A site made largely of β-strands poses a particular chemical problem: a binder has to satisfy exposed backbone hydrogen-bonding groups while fitting against a mixture of aromatic, aliphatic and charged side chains. Here the site belongs to a DUF306 domain-containing protein from a Sphingomonadaceae bacterium, and the binder is a 76-residue minibinder. All structures and effects on binding are computational predictions, not measurements.

Target sequence: MSATLLVGVLTAATTQPVEMVREYRADLEFVETDDGGVTRSMTRFAFPLDGGVIESPENLPGTVPMLTGTVTVDGAANMVASHMRLCRPDRSACEELARPELTFALGKSGTFYFAGPDFSVRLTLSPVED

Starting binder: MKEPPWDSLARFEYKGREFFLVRLGDFLLEAEYDEELGDFVVEQAPGESENASEEEKREVRKKARKILREYRRENQ

In the starting model, the binder's first strand pairs with the target backbone at Glu101 and Thr103. Each round applies one or more swaps to the running best.

## Round 1: D7I+L9I+F12V

In the binder's first strand, Asp7 grazes target Phe104, Ala105 and Ser109, Leu9 shares a backbone hydrogen bond with target Thr103, and Phe12 rests against target Phe112 and Phe114. For D7I+L9I+F12V, predicted binding is lower. No reliable complex emerges, so the cause is uncertain, though valine may be too short to replace the aromatic ring.

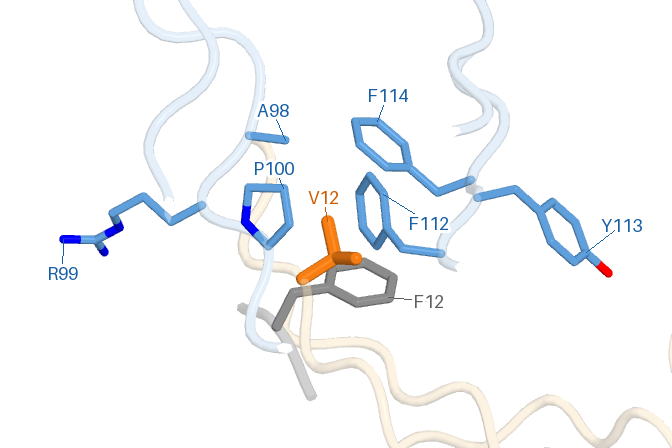
F12V near target Phe112 and Phe114, with the old side chain gray, the new one orange and target residues blue. Throughout, dashed lines are the polar contacts of just the one model drawn; the description keeps to bonds found in a majority of the models.

## Round 2: D7H+F12Y+Y14H

Binder Asp7 and Phe12 change again, together with Tyr14, which lies against target Phe114. With D7H+F12Y+Y14H, the binder is predicted to hold the target far more loosely. Its placement is uncertain. A new hydroxyl at position 12 could be costly among nonpolar rings, but that swap is not isolated.

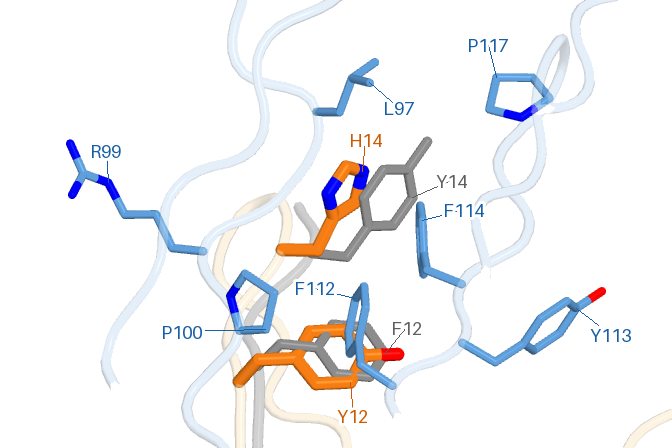
F12Y and Y14H, overlaid on the earlier pose, near target Phe112, Phe114 and Pro117.

## Round 3: A10V

Ala10, in the binder's first strand, touches target Leu102. The computed consequence of A10V for complex formation is no real difference, and the swap is not kept. Valine also reaches target Phe112, while binder Asp7 gains a backbone hydrogen bond to target Ala105 and contact with Lys108, and binder Ser8 meets target Phe104. These added contacts bring no evident benefit.

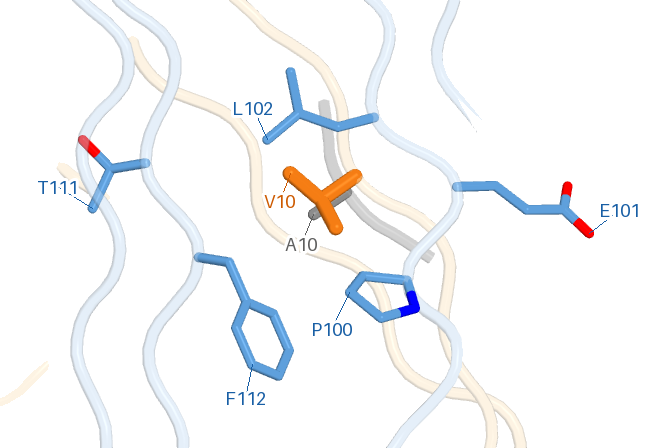
A10V beside target Leu102 and Phe112.

## Round 4: A45V

Ala45 sits in a binder loop and only brushes target Tyr113. Predicted affinity for the A45V variant goes up, making it the running best. Valine now lies against the tyrosine, while neighbouring binder Pro46 loses its contact with it. A larger, branched hydrocarbon probably covers the ring better than a methyl group can.

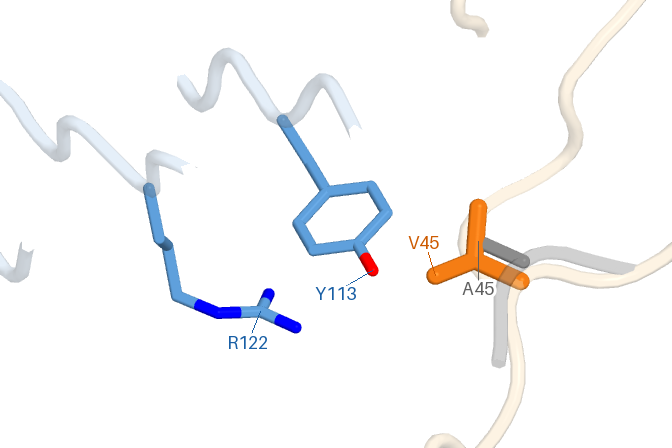
A45V with target Tyr113 and Arg122.

## Round 5: L21I+R23K+V45I

In the binder's second strand, Leu21 contacts target Phe112 and Tyr113, and Arg23 lies close to the like charge of target Arg122. Binder Val45 covers target Tyr113. For L21I+R23K+V45I, predicted binding is much higher, and all three swaps are carried forward.

Ile45 keeps the tyrosine contact, Ile21 only skims target Thr111, Phe112 and Tyr113, and Lys23 lightly touches target Ser109 and Thr111. Binder Met1 and Ala10 gain contacts with target Ala77 and Phe112, respectively. Lysine is still positive but is not close to Arg122, so reduced repulsion is plausible, although the swaps cannot be credited separately.

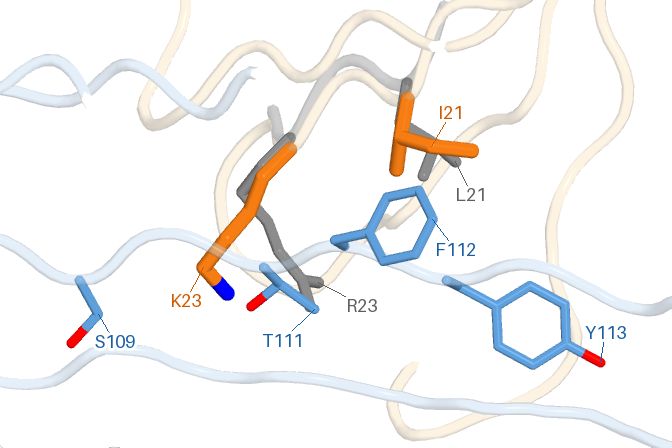
L21I and R23K near target Ser109, Thr111, Phe112 and Tyr113.

## Round 6: W6Y+A10V+I21V

Trp6, in the binder's opening loop, leans on target Met79 and Thr103. Binder Ala10 meets target Leu102 and Phe112, and binder Ile21 skims the surface. With W6Y+A10V+I21V, the design is expected to bind much like the running best, which stays in place. Tyr6 and Val10 keep their partners, and Val21 remains peripheral. New contacts from binder Pro4 and Asp7 around target Ala105 may offset the loss of the binder's Met1 contact.

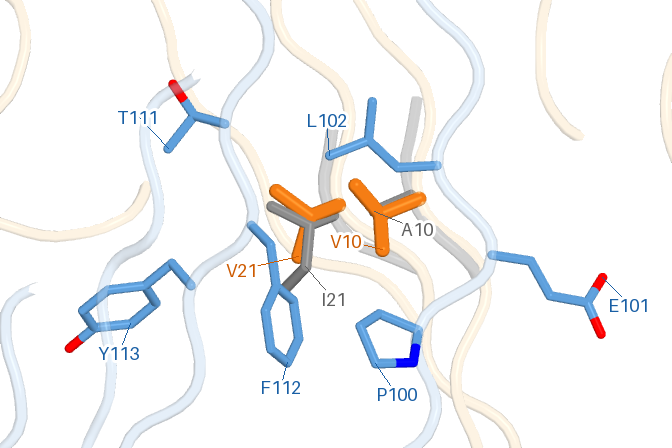
A10V and I21V near target Leu102, Thr111, Phe112 and Tyr113.

## Round 7: M1Y+W6F+L9A

Binder Met1 touches target Ala77, Trp6 covers target Met79 and Thr103, and Leu9 pairs with the Thr103 backbone. The modelled consequence of M1Y+W6F+L9A for complex formation is a large loss. Tyr1 adds target Asn78 and Ala9 retains the backbone bond, but Phe6 scarcely reaches its partners and binder Ala10 loses target Phe112. Poorer coverage at position 6 may contribute, as may alanine's weak preference for strands.

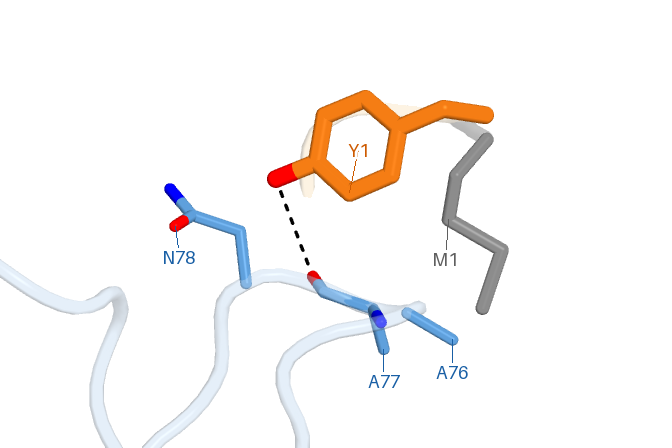
M1Y beside target Ala76, Ala77 and Asn78.

## Round 8: S8T+I21P+L28Q

Binder Ser8 sits against target Gly110 and hydrogen-bonds to the backbone of target Thr111, a residue also grazed by binder Ile21 and contacted by Leu28 of the binder's third strand. Predicted affinity for the S8T+I21P+L28Q variant goes down sharply.

The contacts do not explain this: Thr8 keeps the hydrogen bond, Pro21 meets target Phe112, Gln28 meets target Phe112 and Tyr113, and binder Phe12 gains partners. Proline, which lacks a backbone NH, may destabilize the second strand.

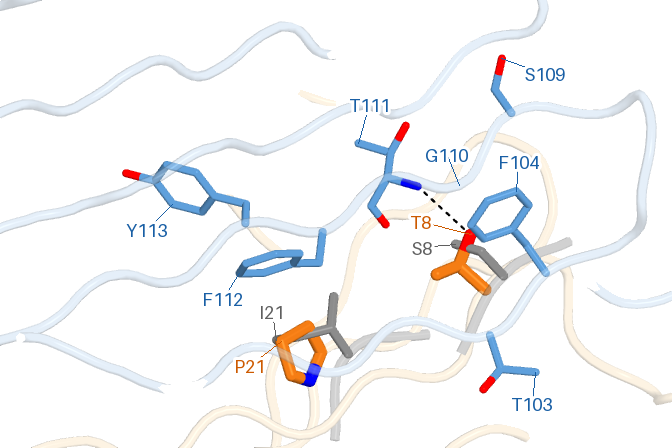
S8T and I21P near target Gly110, Thr111 and Phe112.

## Round 9: A10Q+F12R+Y14F

Binder Ala10, Phe12 and Tyr14 together cover the target's nonpolar patch of Leu102, Phe112 and Phe114. For A10Q+F12R+Y14F, computed binding is much lower. Gln10 touches target Phe112 and hydrogen-bonds to the target's Tyr113 backbone, Arg12 retains only Phe114, and Phe14 has no stable partner. Binder Arg11 also loses both its backbone bond and its salt bridge to target Glu101. Long polar side chains probably suit this patch poorly and disturb the adjacent strand pairing.

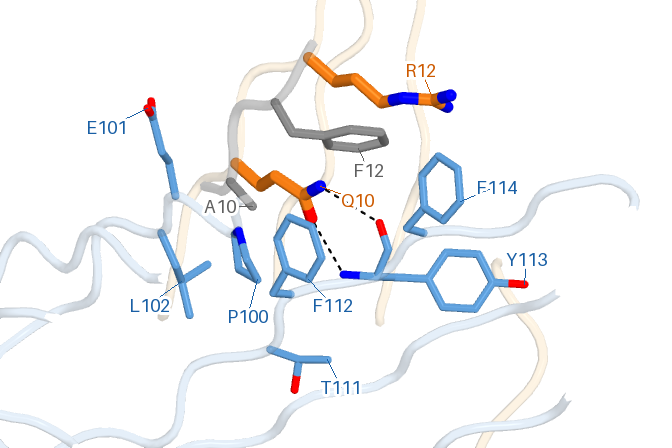
A10Q and F12R near target Leu102, Phe112, Tyr113 and Phe114.

## Round 10: R11H

Binder Arg11 holds target Glu101 through both a backbone hydrogen bond and a salt bridge. With R11H, the design is predicted to bind more loosely. The backbone bond survives, but the salt bridge does not. Histidine is shorter and mostly uncharged at neutral pH, so this lone swap suggests that the charge pair adds something beyond strand pairing.

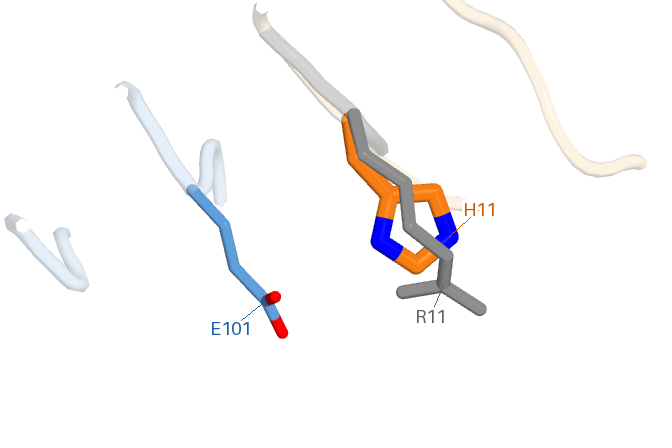
R11H beside target Glu101.

## Round 11: L9M+A10L+F12Q

Binder Leu9 pairs with target Thr103, while binder Ala10 and Phe12 face the nonpolar patch. The expected consequence of L9M+A10L+F12Q for complex formation is a large loss. The variant cannot be placed with confidence. Leucine might crowd position 10, and glutamine gives up an aromatic surface at position 12.

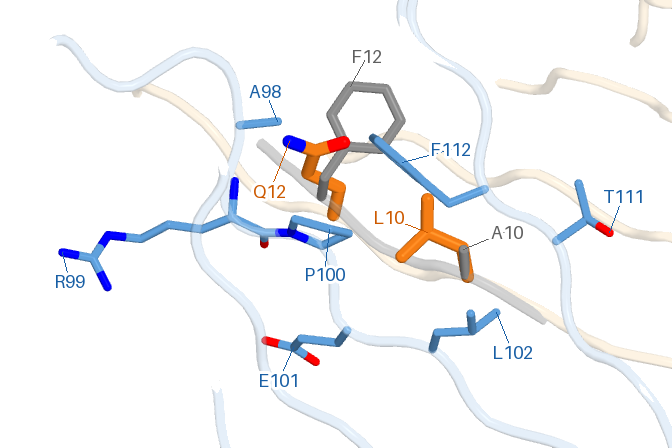
A10L and F12Q, overlaid on the earlier pose, near target Pro100, Leu102 and Phe112.

## Round 12: P4E+S8T+K23R

Pro4 in the binder's opening loop touches target Met79, Ser8 engages target Gly110 and Thr111, and Lys23 brushes target Ser109 and Thr111. Predicted affinity for the P4E+S8T+K23R variant falls steeply. Thr8 adds a hydrogen bond to the Ser109 backbone, but Glu4 finds no lasting contact and Arg23 again approaches target Arg122. The contacts that binder Met1 and Ala10 gained in round 5 disappear. Renewed repulsion and a looser loop are both plausible causes.

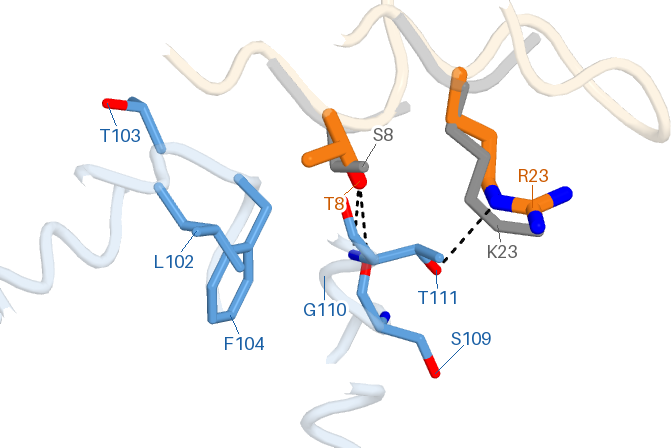
S8T and K23R near target Ser109, Gly110 and Thr111.

## Round 13: S8E+Y14A+K23Q

Binder Ser8 bonds to target Thr111, with binder Lys23 nearby, and Tyr14 rests on target Phe114. For S8E+Y14A+K23Q, predicted binding is far lower. No dependable arrangement is found. Glutamate may fit badly so close to the target backbone, and alanine cannot supply a ring at position 14.

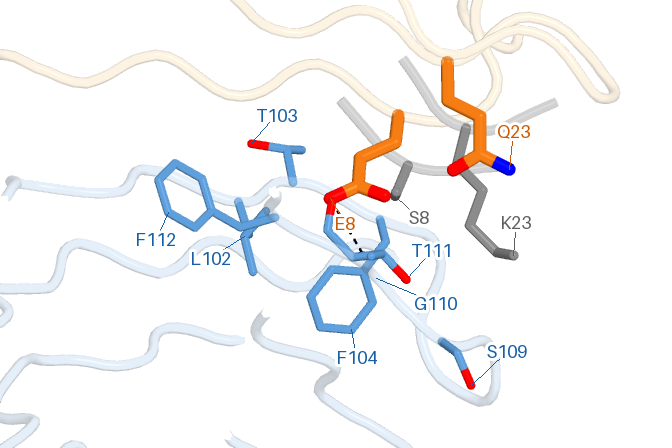
S8E and K23Q near target Ser109, Gly110 and Thr111.

## Round 14: A10V

This swap returns alone, now in a binder whose Ala10 already touches both target Leu102 and Phe112. With A10V, this design is predicted to bind far more loosely. Valine adds target Pro100 and binder Ile21 settles against target Tyr113, but binder Ser8 loses its hydrogen bond to target Thr111.

Val10 is tolerated alongside Leu21 in round 3 and Val21 in round 6. Its bulk may therefore shift the strand only in certain surroundings, perhaps when Ile21 is present, although those designs also differ elsewhere.

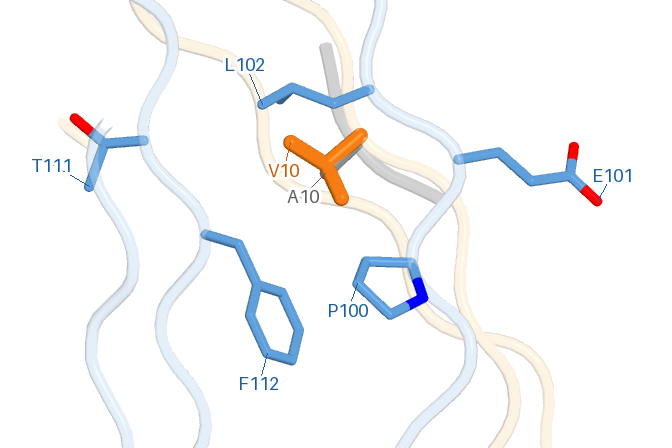
A10V with target Pro100, Leu102, Thr111 and Phe112.

## Round 15: L9V+R11Q+L28R

Binder Leu9 and Arg11 pair with target Thr103 and Glu101, and binder Leu28 contacts target Thr111. The computed consequence of L9V+R11Q+L28R for complex formation is a large loss. The new contacts cannot be trusted, but glutamine cannot form a salt bridge, and arginine at position 28 may bring an unwelcome charge.

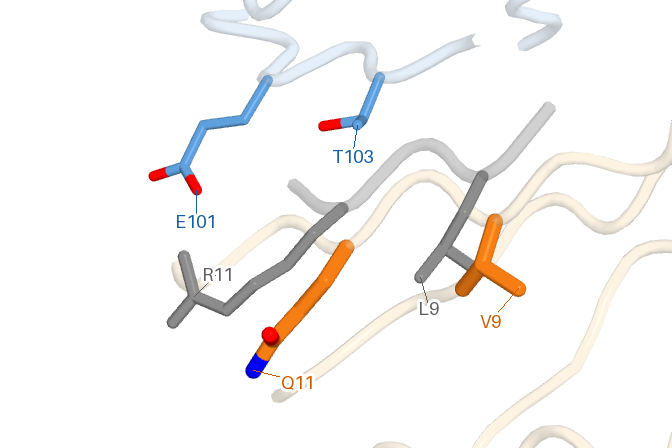
R11Q and L9V, overlaid on the earlier pose, with target Glu101 and Thr103.

## Round 16: R11Y+I21M+L28I

Binder Arg11 supplies the salt bridge to target Glu101, while binder Ile21 and Leu28 lie by target Thr111. Predicted affinity for the R11Y+I21M+L28I variant drops greatly. The geometry of the complex is unresolved. Removing the positive charge probably contributes, in line with round 10, though the other swaps may add to the cost.

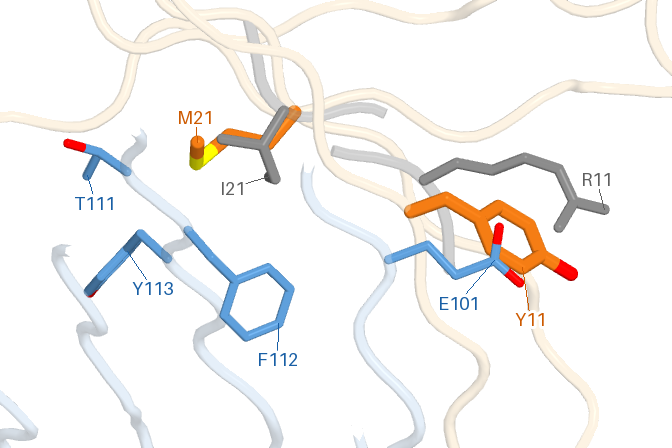
R11Y and I21M near target Glu101, Thr111, Phe112 and Tyr113.

## Round 17: Y14H+K23S+I45V

Binder Tyr14 and Ile45 rest on target Phe114 and Tyr113, respectively, and binder Lys23 makes only glancing contact. For Y14H+K23S+I45V, predicted binding is about steady, and the running best is retained. His14 and Val45 preserve their contacts, while Ser23 has no consistent partner. This suggests that lysine itself is dispensable, and that Y14H may not be the main cause of the loss in round 2.

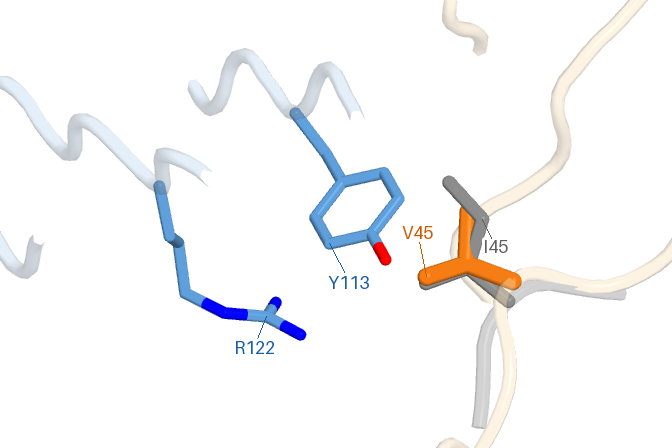
I45V with target Tyr113 and Arg122.

## Round 18: F12Y+Y14F+L28K

Binder Phe12 contacts target Phe112 and Phe114, Tyr14 shares the latter, and Leu28 meets target Thr111. With F12Y+Y14F+L28K, the design is expected to bind far more loosely. No credible binding mode results. As in round 2, a hydroxyl at position 12 is a suspect, but so is the new charge at position 28.

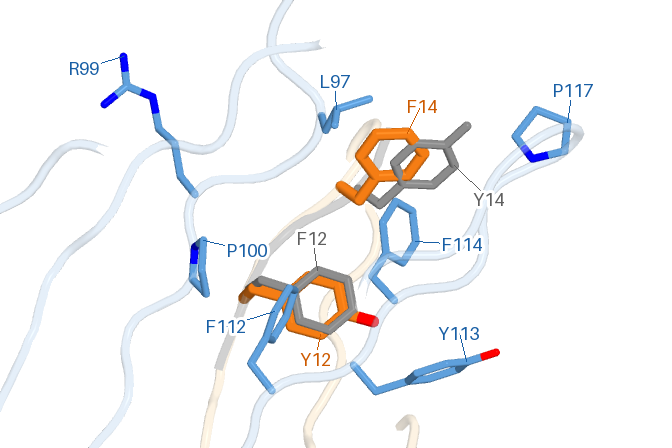
F12Y and Y14F, overlaid on the earlier pose, near target Phe112, Phe114 and Pro117.

## The resulting design and the target's preferences

The best design overall comes from round 5. It carries L21I+R23K+A45I relative to the start, with a confidently modelled interface and much stronger predicted binding.

Final binder: MKEPPWDSLARFEYKGREFFIVKLGDFLLEAEYDEELGDFVVEQIPGESENASEEEKREVRKKARKILREYRRENQ

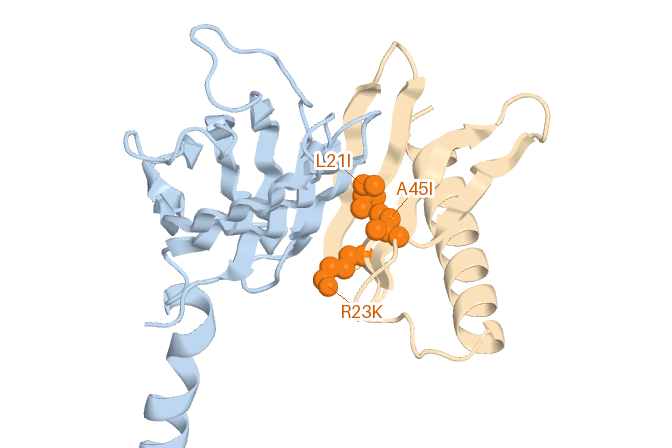
The final complex, with the target pale blue, the binder pale orange and side chains that differ from the start as orange spheres.

The predictions favor a binder strand whose positions 9 and 11 pair with the backbone of target Thr103 and Glu101, with arginine at 11 adding a salt bridge. On that strand they favor serine at 8 for the bond to target Thr111, a small alanine at 10, and phenylalanine at 12 against target Phe112 and Phe114. Position 14 accepts tyrosine or histidine. Around the strand, binder Pro4 and Trp6 cover target Met79, binder Leu28 meets target Thr111, and valine or isoleucine at 45 covers target Tyr113.

The predictions disfavor arginine at binder position 23 near target Arg122, polar replacements at 12 or 28, proline in the second strand and loss of the charge at 11. Extra bulk at 10 is neutral at best. Only positions 10, 11 and 45 are tested by lone swaps, so the other preferences are more tentative, and added contacts alone are a poor guide to predicted binding.